# Designing a minibinder against a Brucella/Ochrobactrum DUF2478 protein

How should a small helical binder cover a surface that mixes oily side chains with charged ones? This site on a DUF2478 domain-containing protein from the Brucella/Ochrobactrum group sets aromatic rings, alanines and a proline beside acidic and basic groups. Covering the first kind releases water favorably, while burying the second without a partner is costly.

Target sequence: MKAAPILAAIHAAKDVPVDPLLAEIAARGKQDGLRVAGFFQHRGKDTEECCRDIEIEHIATGITQIISQPLGTGSRGCRLDPAALADVAGALLGELEAGAQLLILNRFGKGETEGHGFRSVIEAAYARQIPVLTVVRETYIDGWRDFAGPCGTLLAPNSESVTDWFNAVMAPPLRAAI

Starting binder, 64 residues: SLELRLIEAEIRVAFLKRLLKVFPPDPKAYEKALRKYEKAVDRYERVERLVERSEGGGRRRRRR

The two are predicted to dock like this:
Amino acid sequence: MKAAPILAAIHAAKDVPVDPLLAEIAARGKQDGLRVAGFFQHRGKDTEECCRDIEIEHIATGITQIISQPLGTGSRGCRLDPAALADVAGALLGELEAGAQLLILNRFGKGETEGHGFRSVIEAAYARQIPVLTVVRETYIDGWRDFAGPCGTLLAPNSESVTDWFNAVMAPPLRAAI
Amino acid sequence: SLELRLIEAEIRVAFLKRLLKVFPPDPKAYEKALRKYEKAVDRYERVERLVERSEGGGRRRRRR
Repeated sequence: MKAAPILAAIHAAKDVPVDPLLAEIAARGKQDGLRVAGFFQHRGKDTEECCRDIEIEHIATGITQIISQPLGTGSRGCRLDPAALADVAGALLGELEAGAQLLILNRFGKGETEGHGFRSVIEAAYARQIPVLTVVRETYIDGWRDFAGPCGTLLAPNSESVTDWFNAVMAPPLRAAI
Repeated sequence: SLELRLIEAEIRVAFLKRLLKVFPPDPKAYEKALRKYEKAVDRYERVERLVERSEGGGRRRRRR
């Protein structure tokens, strides 16, 4: 039994930056020799248009990928590309099967609360007992609690809280004093 | 695809099965988790049957 619940979400208000916390934990995992699966999300190129590309960076490889698509010529806004999302999800499932030891995802949001998005990747990680660190904003807190139940925990959006969780779930099992 | 839906349904069953092993002290939470698990099993079985139909086709019928 782990010293802490292995499903964790950083609970942060929508304007609180959390990306540095995710990057810190990914770097700690790599320094410790862990296989870290997941991705970071970056803002795409700034344009004077109303929509930016949504880009992810795979943590294990550093490879970047666009996961958004335009709505059409002259249209405002953009949306996620379902084919790109499926490719990312498949790659992550493969990394979990290959022996990833930590999964980092930048968001548990609308898609995940509704049974879509990267929810299956999180579920696969838990079924394999692989710790998961994600981020939940206030709007989706109830969806997170419904999803994770007794298996989950919420973390304050600061380095101490997230690092304490990482140390707890990645620590070796308590050894007998033998 | 239908194969992807089957994989996702299987993952959900595995997830909920493991979640049920963490016994909550709240009976309402346990019953809710059990209902989710039962629905996931039903969904997996439905998708599995769809996969079987798409792969197998009907029985071959002989005349006479």

All structures here are predictions, and every binding effect is judged from their computed interface scores rather than measured. Each variant is built on, and compared with, the incumbent, meaning the best design so far. Mutations are always in the binder, and target residues are identified as such.

## Helix 2 and the central face of helix 1

Problem: What does A29E, in helix 2, do to the starting design?

Solution: It is predicted to improve binding, and the variant becomes the incumbent. Neither alanine nor glutamate makes steady contact with the target here, so the contacts do not explain the gain.

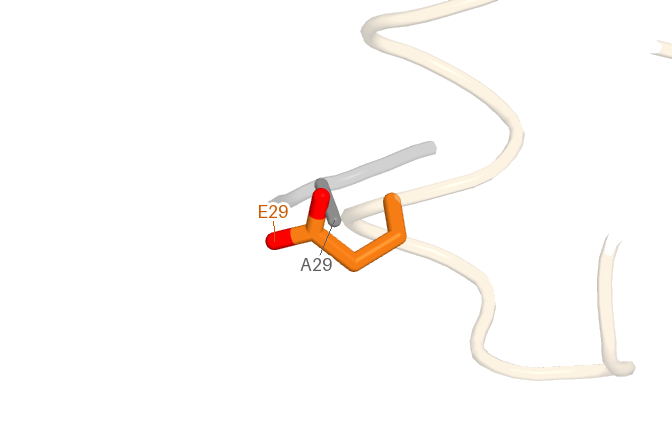
A29E, with no target residue near enough to draw; close-ups show old side chains in gray, new ones in orange and target residues in blue. These views use one predicted model apiece and draw its polar contacts as dashes; the text counts only contacts that most of the models share.

Problem: How does R12I, in helix 1, fare?

Solution: Computed binding goes down sharply, and the mutation is dropped. R12 lies against target E123 and forms a salt bridge with it, despite the like charge of target R119 nearby. With isoleucine, no reliable complex is predicted. A branched hydrocarbon may be a poor neighbor for these charged groups.

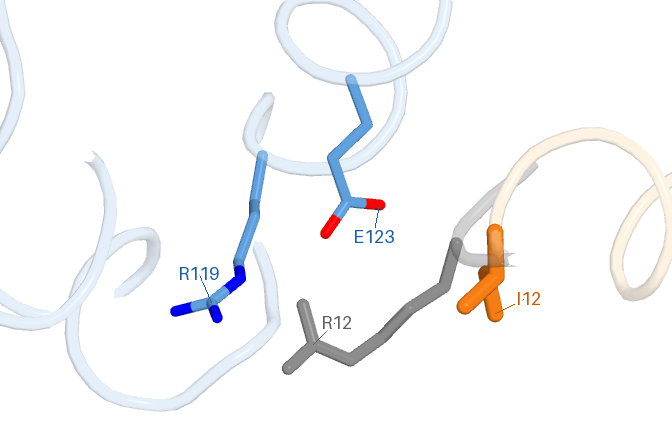
R12I beside target R119 and E123.

Problem: What follows from combining I11T, A14G and R18K in helix 1?

Solution: The predicted effect is strongly negative. In the incumbent, I11 nestles among target L93, S120, E123 and A124, and A14 grazes target A127. R18 meets target Y126, A127 and Q129, hydrogen-bonding to the A127 backbone. The variant has no dependable placement. Threonine offers less oily surface and glycine can loosen a helix, but no single mutation can be blamed.

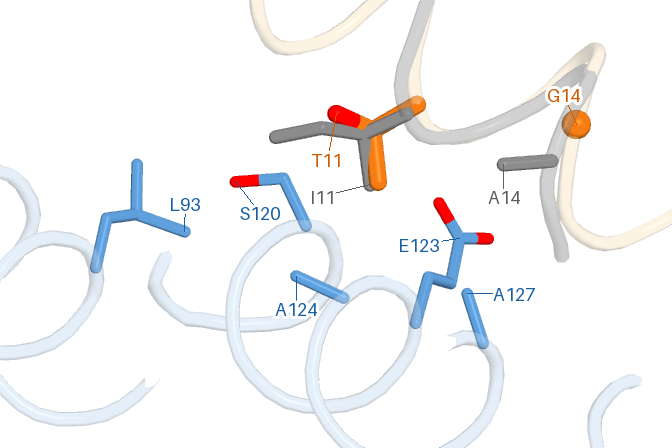
I11T and A14G with target L93, S120, E123, A124 and A127.

Problem: Helix 1 now receives R12K and F15M. What happens?

Solution: This variant is far inferior by the score, and its position on the target is uncertain. Lysine keeps the charge that R12 presents to target E123, though with different geometry. Methionine replaces the flat F15 ring that rests on target E123, Y126 and F147. Either change could be responsible.

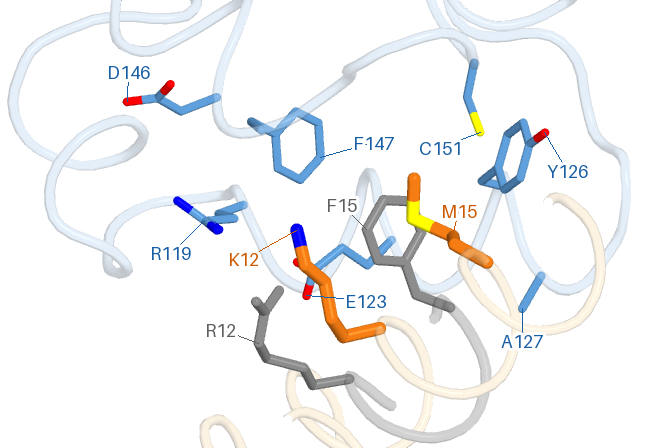
F15M and R12K near target R119, E123, Y126 and F147.

## The patch around target Y126

Problem: What is the effect of L4F with R18A, both in helix 1?

Solution: Computed binding goes up, and both mutations join the incumbent. Position 4 has no lasting target contact before or after. A18 gives up the arginine's contacts with target A127 and Q129, including the hydrogen bond, but still touches target Y126, which binder L19 now reaches too. A smaller side chain may let the helix settle against that ring, although L4F could also contribute.

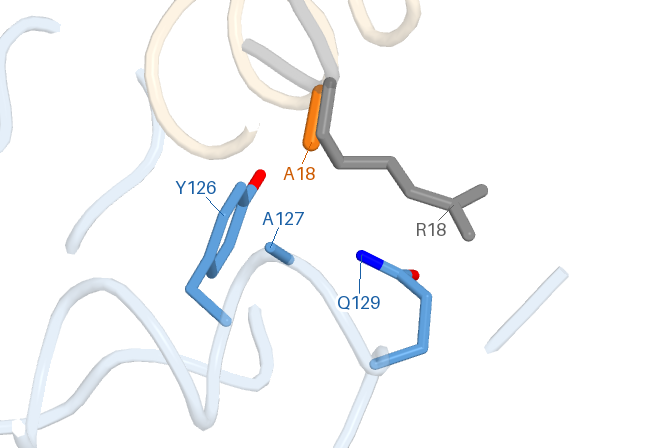
R18A with target Y126, A127 and Q129.

Problem: How do V22I in helix 1 and F23I in the following loop compare with the incumbent?

Solution: The pair is predicted to impair binding. V22 only brushes target Y126 and C151, whereas I22 sits against C151. Position 23 contacts target P150 with either side chain. Aromatic rings stack well on proline, so losing the phenylalanine may outweigh the firmer contact at 22, but the two effects are not separated.

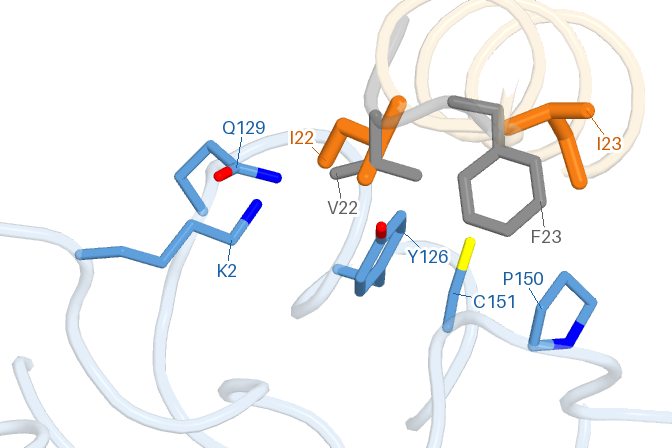
V22I and F23I near target Y126, Q129, P150 and C151.

Problem: What does L19N do in helix 1?

Solution: The predicted effect is large and negative. Leucine touches target Y126 and C151, while asparagine retains only C151. A short polar amide probably covers this nonpolar patch poorly, and it is also less favorable in a helix.

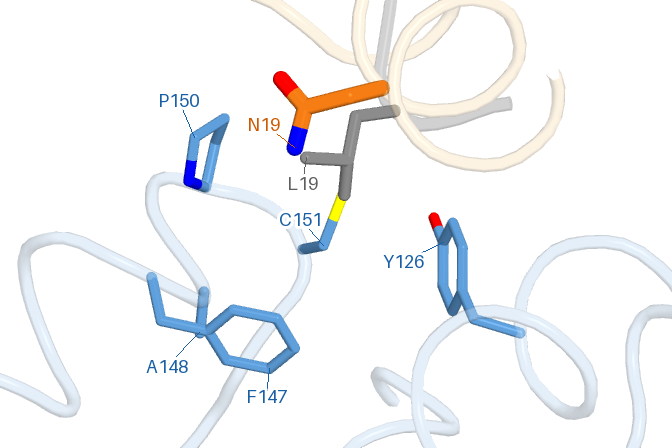
L19N among target Y126, F147, A148, P150 and C151.

Problem: How does A18Q, one position earlier, fare?

Solution: It is inferior by the score, so alanine stays. Glutamine keeps the contact with target Y126 and adds one with A127, yet touching more does not help. Together with the R18A variant, this suggests that position 18 favors a small side chain.

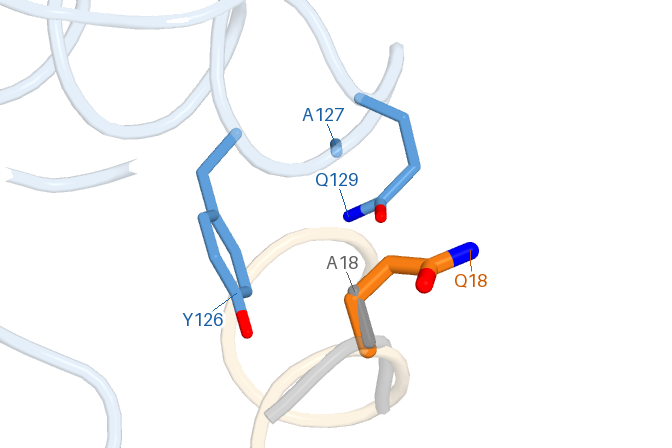
A18Q beside target Y126, A127 and Q129.

Problem: What happens when helix 1 takes F15Y, A18W and V22F?

Solution: Computed binding falls steeply, and no trustworthy arrangement emerges. All three original residues adjoin target Y126, V22 only lightly, and all three replacements are larger. Crowding is plausible, as is a cost for burying the new hydroxyl at 15 near target F147.

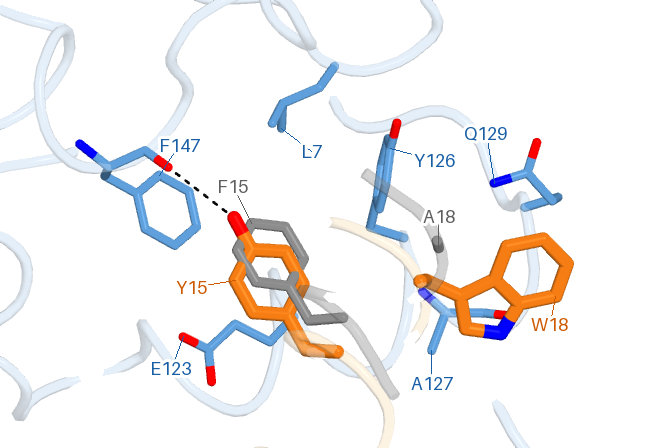
F15Y and A18W near target L7, E123, Y126, A127 and F147.

Problem: What is the result of F15L in helix 1 with F23M in the loop?

Solution: The variant is predicted to impair binding severely, and it cannot be placed with confidence. It removes the ring lying on target E123, Y126 and F147, and the one on target P150. Both replacements are hydrophobic, which suggests that shape matters at one or both positions.

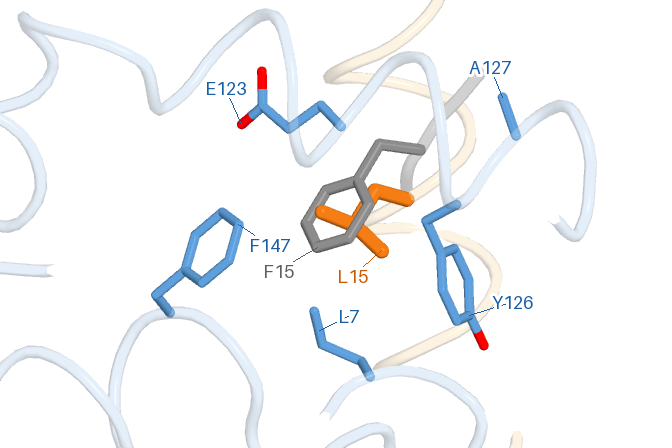
F15L with target L7, E123, Y126, A127 and F147.

## The target's P150 loop and the helix 1 face

Problem: What does E29I do in helix 2?

Solution: Computed binding goes down. In this incumbent E29 lightly touches target P150, while isoleucine makes no steady contact. So small a change explains little, though a long polar side chain may suit this edge better than alanine or isoleucine.

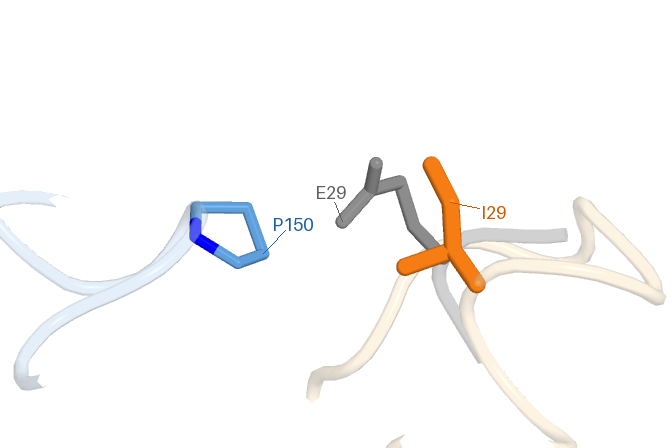
E29I near target P150.

Problem: How do R12Y, L19M and V22R perform together in helix 1?

Solution: The variant is superior by the score and becomes the incumbent. Y12 only skims target R119 and E123, giving up both the salt bridge and the like-charge pairing. M19 keeps leucine's contacts with target Y126 and C151 and adds A148. R22 trades valine's faint contacts for packing and a hydrogen bond with target Q129. The credit cannot be divided, but the salt bridge is evidently dispensable here, so its loss may not fully explain R12I.

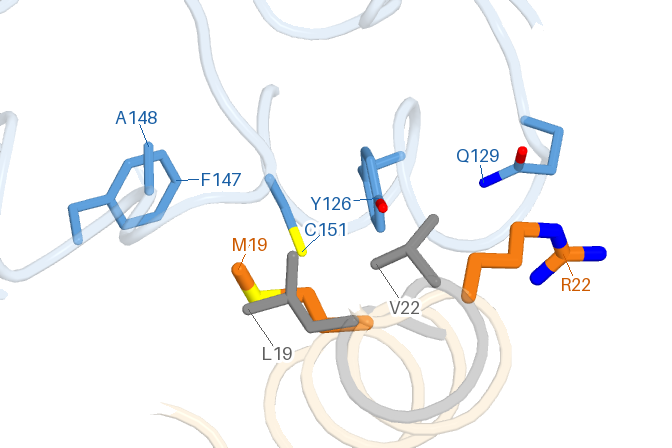
L19M and V22R with target Y126, Q129, F147, A148 and C151.

Problem: What comes of I11N with F15K in helix 1?

Solution: The predicted effect is strongly negative, with no convincing bound arrangement. An amide replaces the isoleucine by target L93 and A124, and a charge replaces the ring by target Y126 and F147. Both would probably lose water without adequate compensation.

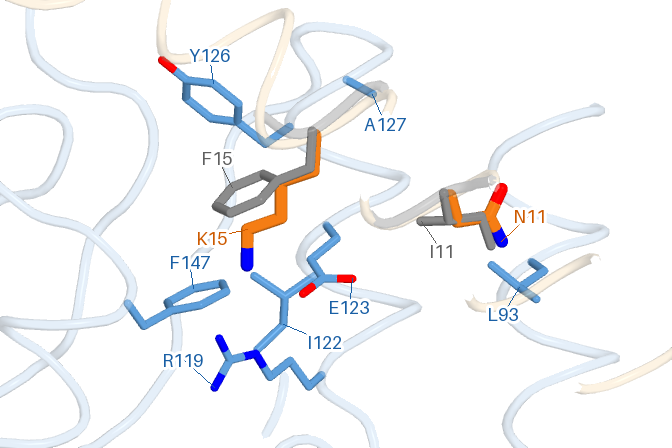
F15K and I11N, laid onto the incumbent's pose, near target L93, E123, Y126 and F147.

Problem: What do E8R in helix 1 and E29R in helix 2 do?

Solution: Computed binding is essentially unchanged, and the incumbent stays. E8 just reaches target S120, whereas R8 hydrogen-bonds to the backbone of target G115. Position 29 rests on target P150 with either charge. Meanwhile, binder F23 loses target C151, and binder K36 loses its salt bridge and backbone hydrogen bond with target D146. Gains and losses may cancel.

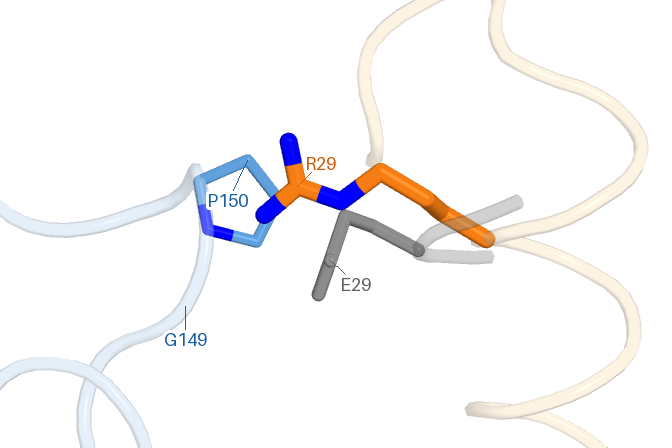
E29R beside target G149 and P150.

Problem: What is the effect of I11N and M19F in helix 1 with P25Y in the loop?

Solution: This variant is much inferior by the score. N11 barely reaches the four target residues that isoleucine packs against. F19 keeps target C151 but exchanges Y126 and A148 for P150, and binder K36 loses its hydrogen bond to the target D146 backbone. Position 25 has no steady target contact either way. Looser packing at 11 and 19 is a likely cause, though neither is isolated.

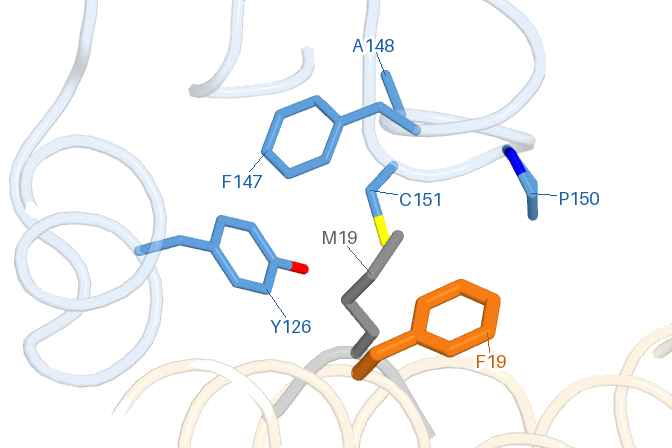
M19F among target Y126, F147, A148, P150 and C151.

## What this target wants

The best design carries L4F, R12Y, R18A, L19M, V22R and A29E. It is far superior to the start by the score, and its interface is predicted with confidence.

Final sequence: SLEFRLIEAEIYVAFLKAMLKRFPPDPKEYEKALRKYEKAVDRYERVERLVERSEGGGRRRRRR

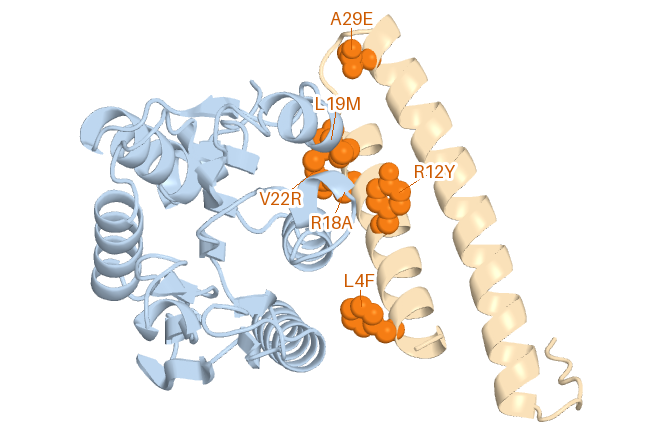
The final complex, with the target in pale blue, the binder in pale orange and side chains that differ from the start as orange spheres.

The predictions favor a nonpolar stripe along binder helix 1: isoleucine at 11 against target L93 and A124, phenylalanine at 15 against target Y126 and F147, small alanine at 18, and methionine or leucine at 19 over target Y126 and C151. Every variant altering 11 or 15 scores far worse, although each also carries other mutations.

Around that stripe, the favored binder has R22 hydrogen-bonded to target Q129, F23, P24 and E29 against target P150, and K36 paired with target D146. Position 12 accommodates arginine or, with its accompanying mutations, tyrosine. The predictions argue against polar replacements in the stripe, larger residues at 18, and isoleucine at 12 or 29.